Client: The target is the septation regulator SpoVG from Eubacteriales: MTITDIKIRKLIDEGKVRAVVSVTFDDSLVCHDIRVIAGEQREFIATPSRRTSDGTFIDIVHPINSAFRTFLEESVLKAYHEELDRRSQQQAPGE

The starting design is an 80-residue minibinder: GNITININLNKNDPFLKIYMLAPKSVSEEEARKIAEKVAEKIQKKFKGYKLVLEGVVWEEEDEDTKIFFFYFRLERIDNQ

Backbone model:
């Protein structure tokens, strides 16, 4: 399974949630609402959850092995930082 | 406050998300301390792993309450 597109839907400047991201797998499946979170020690991702009728949350899309979790997280964080760099360059004055 | 544990542990992808409803008066720092205490209480259920607090996020639940999300990574404790 490969990642074929990553789209930064929102950049959020305040709070712990820093981005909302969509990831496309194999040009065939998109997962929306992956979030970049500013953690205690480092940035990480949270996969989408929904609230069940009994008030608990379940993950509706998530990695099921650590290798894929690492790959997904690193890929999303790379795209997030590239988007931050693009935004910074657009706001920086020229010489 | 009330703590509901949702454990979706796969042996190959140890990741834990915990939810807590609390009054709005509970600060993020207070919630973090609660998350650390919860981790200590449940640590025995995760033999071979150390619970590492990755982050605390919160949202308003209603006028008087927040919902806190505690994200833990399960770090394998394998001695070489």
């Amino acid at each position: 399974m490969t990642i074929t597109d990553i789209k930064i839907r929102k950049l959020i400047d305040e709070g712990k949630v820093r981005a909302v991201v969509s990831v496309t797998f194999d040009d065939s499946l998109v997962c929306h609402d992956i979030r970049v979170i500013a953690g205690e020690q480092r940035e990480f991702i949270a996969t989408p959850s929904r609230r069940t009728s009994d008030g608990t949350f379940i993950d509706i899309v998530h990695p099921i092995n650590s290798a894929f979790r690492t790959f997904l997280e690193e890929s999303v964080l790379k795209a997030y930082h590239e988007e931050l760099d693009r935004r910074s360059q657009q706001q920086a004055p020229g010489e | 406050g009330n703590i509901t544990i949702n454990i979706n542990l796969n042996k190959n992808d140890p990741f834990l998300k915990i939810y807590m409803l609390a009054p709005k008066s509970v600060s993020e720092e207070e919630a973090r301390k609660i998350a650390e205490k919860v981790a200590e209480k449940i640590q025995k259920k995760f033999k071979g792993y150390k619970l590492v607090l990755e982050g605390v996020v919160w949202e308003e639940e209603d006028e008087d309450t927040k919902i806190f999300f505690f994200y833990f990574r399960l770090e394998r404790i394998d001695n070489q």

Where do they meet?

Consultant: The site spans target strands carrying Ile37, Phe44, Ala46, Arg51, Phe57 and Asp59, loops around Lys16, Glu40 and Pro63, and a helix bearing Arg69. Every structure and binding outcome here is computed, not measured. Each design is compared with the template, the best design so far.

Client: Binder loop residue Asp13 rests on target Pro63 and forms a salt bridge with target Arg69. Is Asp13Tyr a downgrade?

Consultant: No, a predicted lateral move, so it is not kept. Tyrosine packs against both residues, perhaps making up for the lost charge pair.

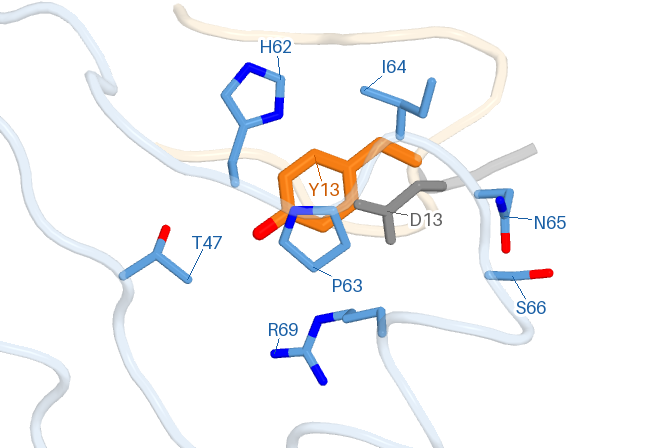
Asp13Tyr near target Pro63 and Arg69, with the old side chain gray, the new one orange and target residues blue. Dashes in these pictures mark polar contacts in a single prediction; the text counts only contacts that most of the models share.

Client: Binder Tyr71, on strand 4, lies against target Ile37, Phe44 and Ala46. Does Tyr71Trp gain or lose affinity?

Consultant: Likely neither, and Tyr71 stays. Tryptophan loses Ile37 but keeps Phe44 and Ala46, so another aromatic seems to suit this nonpolar patch.

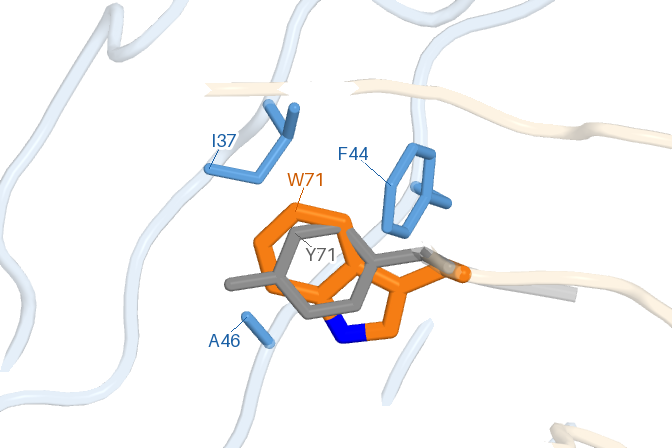
Tyr71Trp with target Ile37, Phe44 and Ala46.

Client: Binder Gly55, on strand 3, grazes target Gly39, Glu40 and Phe44, while binder Phe69, on strand 4, contacts target Phe57. Would Gly55Trp with Phe69Val hurt binding?

Consultant: Yes, it is predicted to hurt badly, and both are dropped. No reliable pose emerges. Tryptophan may not fit where glycine sat, but neither replacement is isolated.

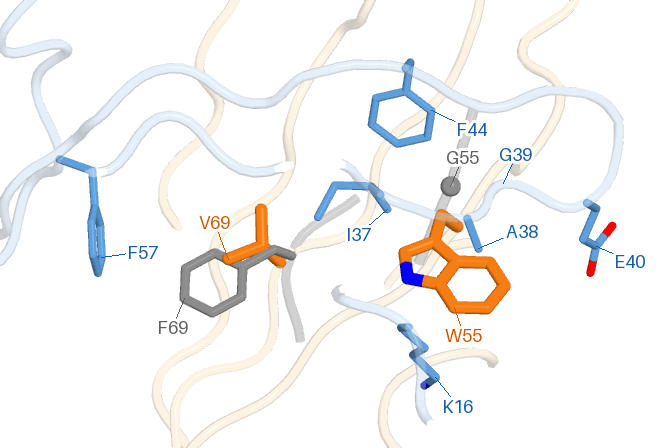
Gly55Trp and Phe69Val with target Gly39, Glu40, Phe44 and Phe57.

Client: Binder Asn6, on strand 1, has no consistent target contact. Does Asn6Gln make a weaker binder?

Consultant: Stronger, in fact, by prediction, and this becomes the template. Glutamine packs against target Thr56 and Phe57 and hydrogen-bonds to the Phe57 backbone. Its extra methylene probably brings the amide within reach.

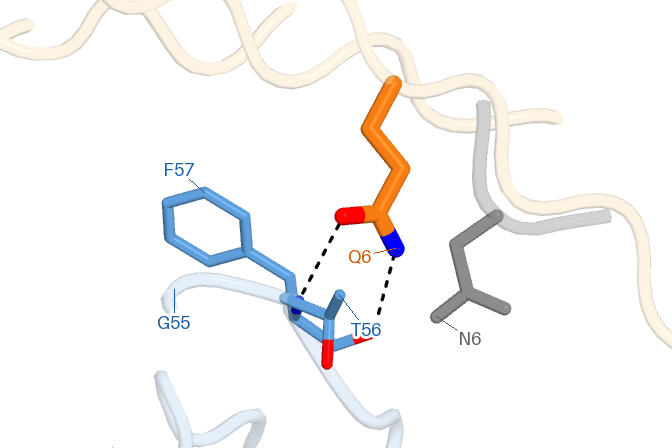
Asn6Gln by target Thr56 and Phe57, with the old binder laid onto the new pose.

Client: Binder Asn8 hydrogen-bonds to target Asp59 and the Phe57 backbone. Binder Glu54, on strand 3, pairs backbones with target Glu40, touches Phe44 and salt-bridges Arg42. What do Asn8Val and Glu54Arg together do to the complex?

Consultant: They weaken it in the model, so neither stays. Valine loses those hydrogen bonds. Arginine keeps the backbone pairing and Phe44 contact and gains a salt bridge to target Glu73, but faces the positive Arg42. Either replacement could be responsible.

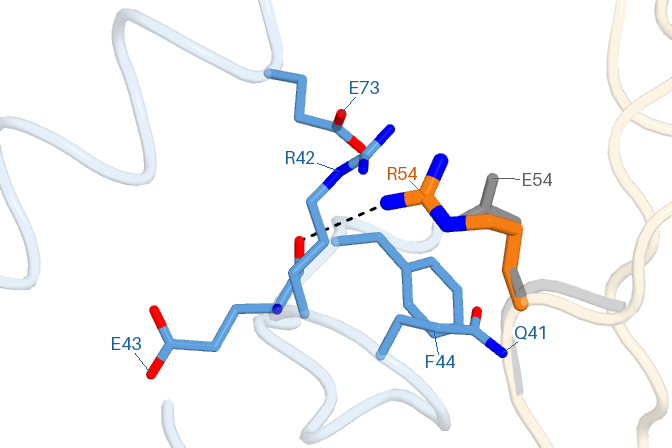
Glu54Arg with target Arg42, Phe44 and Glu73.

Client: Binder Asp13 still pairs with target Arg69. Is Asp13Glu a downgrade?

Consultant: Yes, a predicted downgrade, so Asp13 remains. Glutamate only skims target His62, Pro63 and Arg69. The longer chain apparently misplaces the charge and, unlike tyrosine, offers no packing in return.

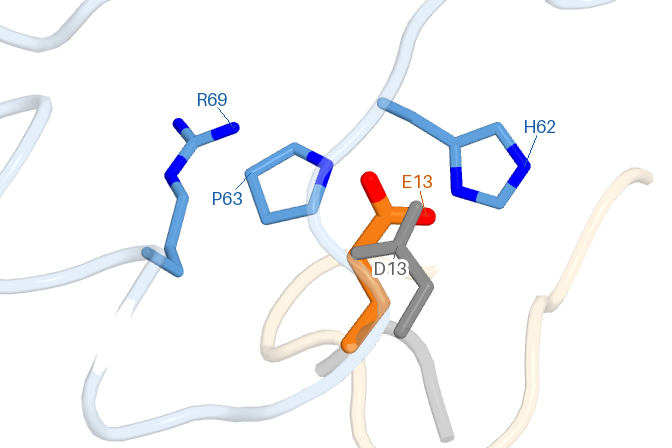
Asp13Glu with target His62, Pro63 and Arg69.

Client: Binder loop residue Asn12 touches target Ile64 and shares a backbone hydrogen bond with Asn65. Binder Glu61, on strand 3, salt-bridges target Arg51. Does Asn12Gly with Glu61Leu gain or lose affinity?

Consultant: It likely gains, and both enter the template. Glycine keeps only the backbone bond, and leucine merely brushes Arg51. Glycine might ease the loop's turn, but the contacts explain neither the gain nor which replacement supplies it.

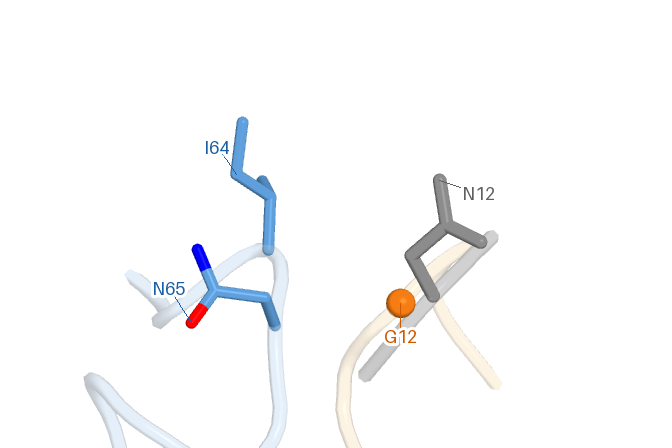
Asn12Gly with target Ile64 and Asn65.

Client: Binder Gly12 holds that bond to target Asn65, and binder Phe15, on strand 2, lies against target Phe44 and Arg69. Would Gly12Val with Phe15Gln hurt?

Consultant: Yes, they are predicted to hurt, and are discarded. Valine touches target Ile64 but loses the backbone bond, while glutamine leaves Phe44 and hardly reaches Arg69. Neighboring binder residues lose contacts too, suggesting a disturbed loop.

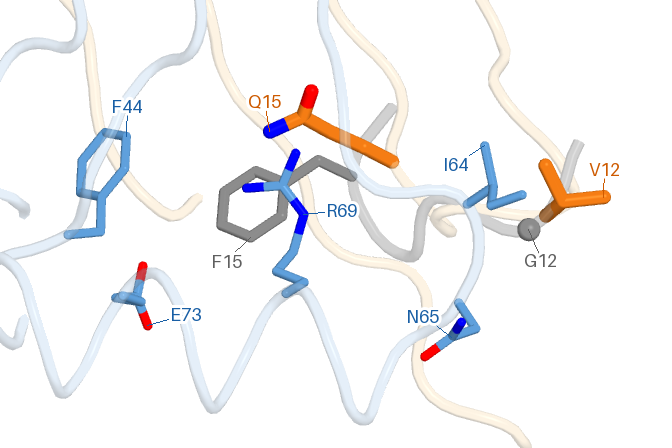
Gly12Val and Phe15Gln with target Phe44, Ile64, Asn65 and Arg69.

Client: Binder Thr65, on strand 4, makes no lasting target contact. Does Thr65Arg give a weaker binder?

Consultant: No, a stronger one by prediction, and it is the new template. Arginine sits near target Arg51, which would ordinarily repel it. Binder Asp13 picks up packing against target Pro63, but the local contacts do not account for the gain.

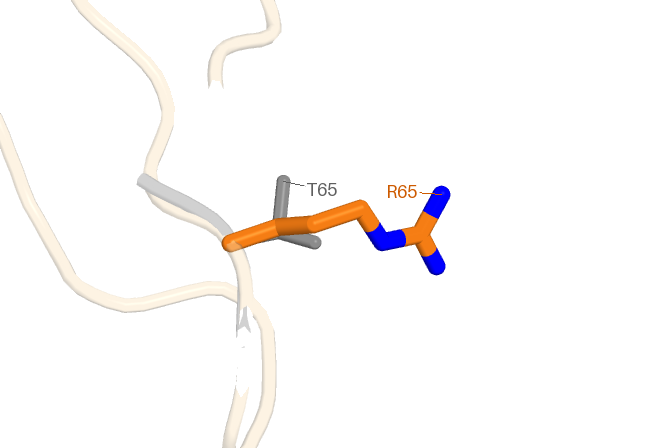
Thr65Arg, with no target residue close enough to draw.

Client: Binder loop residue Lys11 just grazes target Ile64. What does Lys11Gly do to the complex's strength?

Consultant: Nothing notable in the model, so Lys11 stays. Glycine grazes Ile64 too, suggesting the lysine side chain contributes little directly.

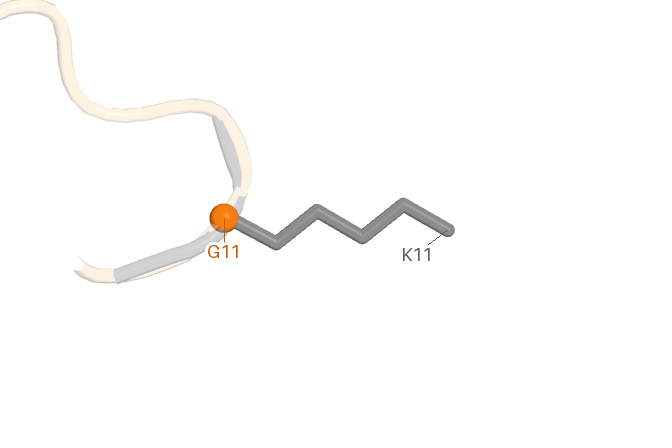
Lys11Gly, with no target residue near enough to show.

Client: Binder Tyr71 still covers target Ile37, Phe44 and Ala46. Is Tyr71Arg a downgrade?

Consultant: Yes, a large predicted one, and it is rejected. Arginine keeps Phe44 and hydrogen-bonds to the target's Ile45 backbone, but loses Ile37 and Ala46 and approaches Arg42. A positive charge probably suits this greasy patch poorly, especially beside another arginine.

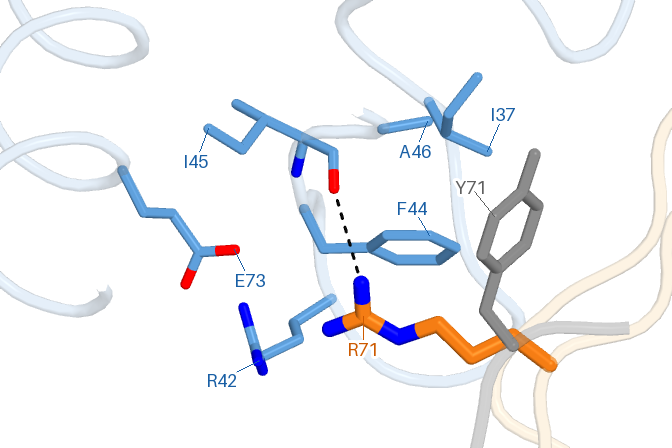
Tyr71Arg with target Ile37, Arg42, Phe44, Ile45 and Ala46.

Client: Binder loop residue Pro14 touches target Ser66 and Arg69, and binder Glu54 contacts target Glu40, Arg42 and Phe44. Does Pro14Leu with Glu54Leu gain or lose affinity?

Consultant: Affinity probably holds, and the template stands. Leu14 keeps only Ser66. Leu54 retains the Glu40 backbone bond and Phe44 packing, so the Arg42 salt bridge may be dispensable, unless the replacements offset each other.

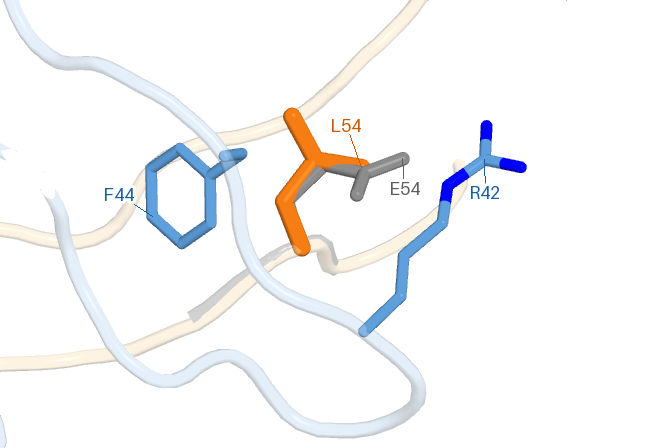
Glu54Leu with target Arg42 and Phe44.

Client: Binder Leu53, on strand 3, rests on target Glu40, while binder Phe72, on strand 4, has no steady target partner. Would Leu53Phe with Phe72Tyr hurt?

Consultant: No, they should help, by prediction, and both join the template. Phe53 still rests on Glu40, and Tyr72 remains off the interface. A broader surface against Glu40 or a steadier binder fold might contribute, but no new contact shows why.

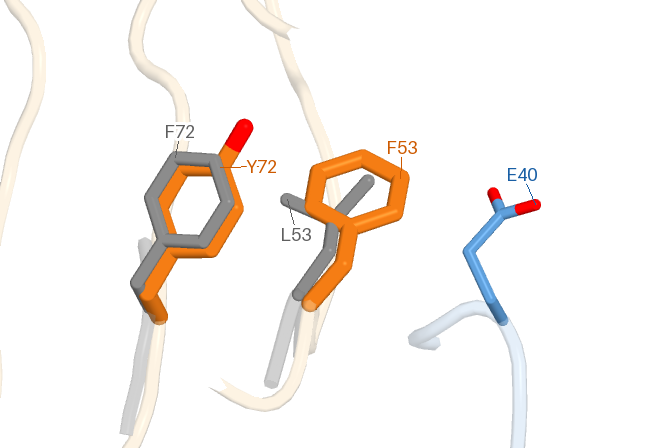
Leu53Phe and Phe72Tyr with target Glu40.

Client: Binder Ile67, on strand 4, packs against target Phe57. Does Ile67Val weaken binding?

Consultant: The prediction is equivalent, so Ile67 stays. Valine still reaches Phe57, and the missing methyl group seems unimportant.

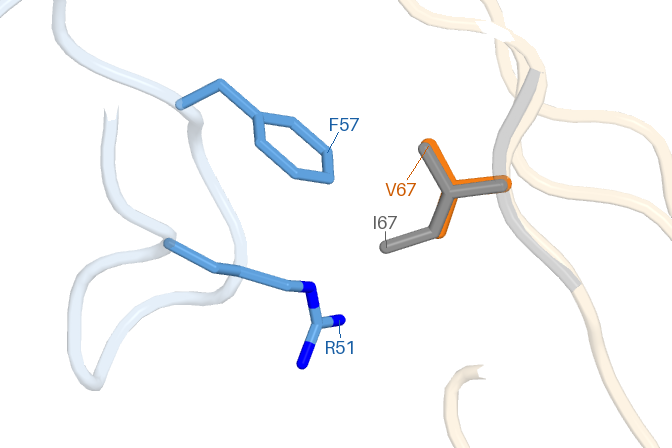
Ile67Val with target Arg51 and Phe57.

Client: Binder Phe15 still meets target Phe44 and Arg69. What does Phe15Gly do to the complex?

Consultant: Nothing notable is predicted, and it is not adopted. Glycine loses Phe44 and scarcely contacts Arg69, though binder Pro14 regains packing on Arg69. The ring appears less important than its contacts suggest.

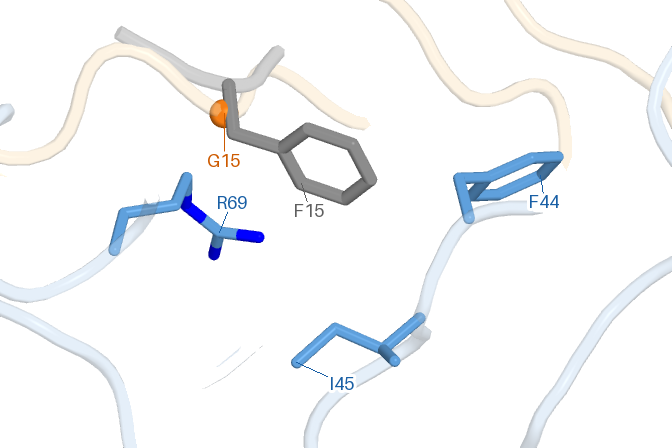
Phe15Gly with target Phe44, Ile45 and Arg69.

Client: Binder Phe15 and Tyr71 share target Phe44, with the first also touching Arg69 and the second Ile37 and Ala46. Is Phe15Met with Tyr71Leu a downgrade?

Consultant: Yes, a modelled downgrade, so both are dropped. Methionine keeps only Arg69, and leucine only Phe44. Since position 15 tolerates glycine, losing the ring at 71 is the likelier cause, though it is not isolated.

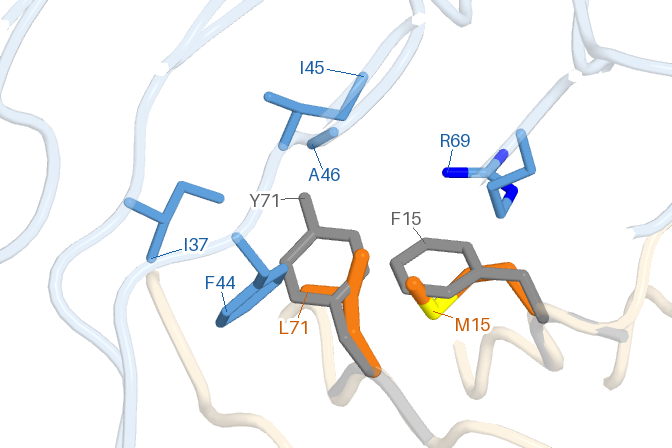
Phe15Met and Tyr71Leu with target Ile37, Phe44, Ala46 and Arg69.

Client: Binder Lys11 has only its glancing contact with target Ile64. Does Lys11Met gain or lose affinity?

Consultant: It likely loses, and Lys11 remains. Methionine finds no steady partner, and binder Asn8 and Asn10 lose hydrogen bonds to target Phe57 and Asp59, respectively, as Asn10 turns to His62 and Pro63. Glycine is tolerated here, so a shifted loop seems likelier than the missing charge.

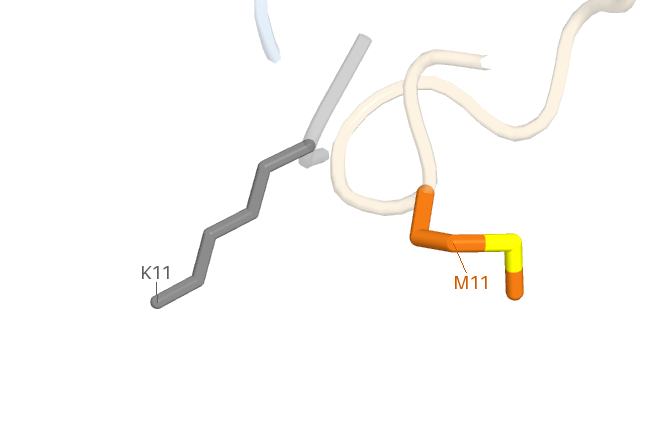
Lys11Met, with the old binder laid onto the new pose and no target residue close enough to draw.

Client: Binder Phe69 now only skims target Ser49. Would Phe69Tyr hurt?

Consultant: Likely no real effect, and Phe69 stays. Tyrosine makes no consistent target contact, so its hydroxyl seems to add nothing.

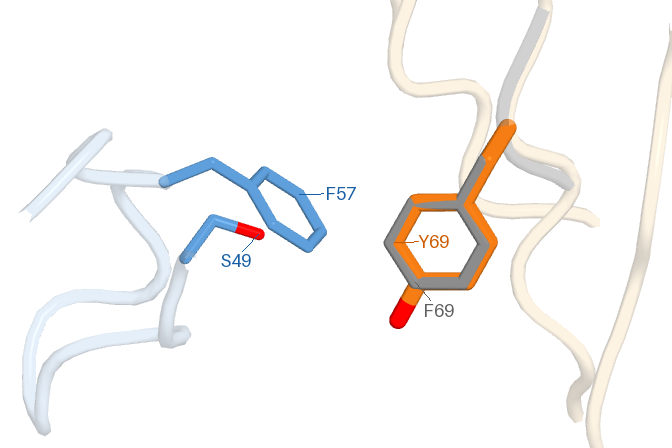
Phe69Tyr with target Ser49 and Phe57.

Client: Take binder Phe15 again, against target Phe44 and Arg69. Does Phe15Pro make a weaker binder?

Consultant: Yes, far weaker by prediction, and it is rejected. Proline keeps Arg69, but the preceding binder loop loses its backbone bond to target Asn65 and its packing on Pro63. Given that glycine is tolerated, proline's rigid backbone and missing amide hydrogen probably matter more than the lost aromatic ring.

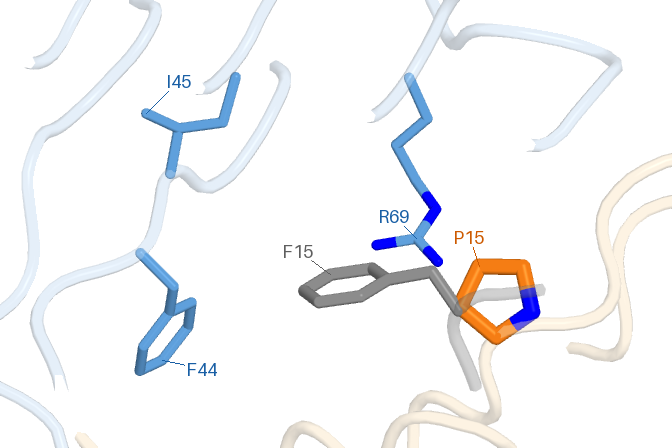
Phe15Pro with target Phe44, Ile45 and Arg69.

Client: Which design is best overall?

Consultant: The one carrying Asn6Gln, Asn12Gly, Leu53Phe, Glu61Leu, Thr65Arg and Phe72Tyr. It is predicted to bind far better than the start, with a confidently modelled interface.

Its sequence is: GNITIQINLNKGDPFLKIYMLAPKSVSEEEARKIAEKVAEKIQKKFKGYKLVFEGVVWEELDEDRKIFFFYYRLERIDNQ

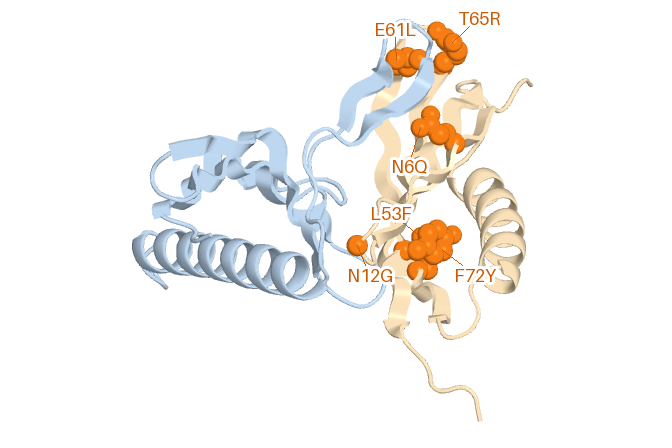
The final complex, with the target pale blue, the binder pale orange and side chains that differ from the start as orange spheres.

Client: What does this target want from a binder?

Consultant: The predictions favor an aromatic at binder position 71, over the target's Ile37, Phe44 and Ala46 patch. Around target Phe57 and Asp59 they favor polar partners: glutamine at binder position 6 to reach the backbone, alongside binder Asn8, Asn10, Lys17 and Tyr19. A branched nonpolar residue at binder position 67 covers the Phe57 ring.

The favored design also pairs backbones, binder Gly12 with target Asn65 and binder Glu54 with target Glu40. Binder position 13 suits aspartate for a salt bridge to target Arg69, or tyrosine for packing. Binder Arg65 and the pairs Gly12 with Leu61 and Phe53 with Tyr72 bring predicted gains without a clear explanation.

On the binder, the predictions argue against arginine at 71, proline at 15, glutamate at 13 and methionine at 11. Tryptophan at 55, valine at 8 or 12, arginine at 54 and leucine at 71 are suspect too, though each appears only alongside another replacement.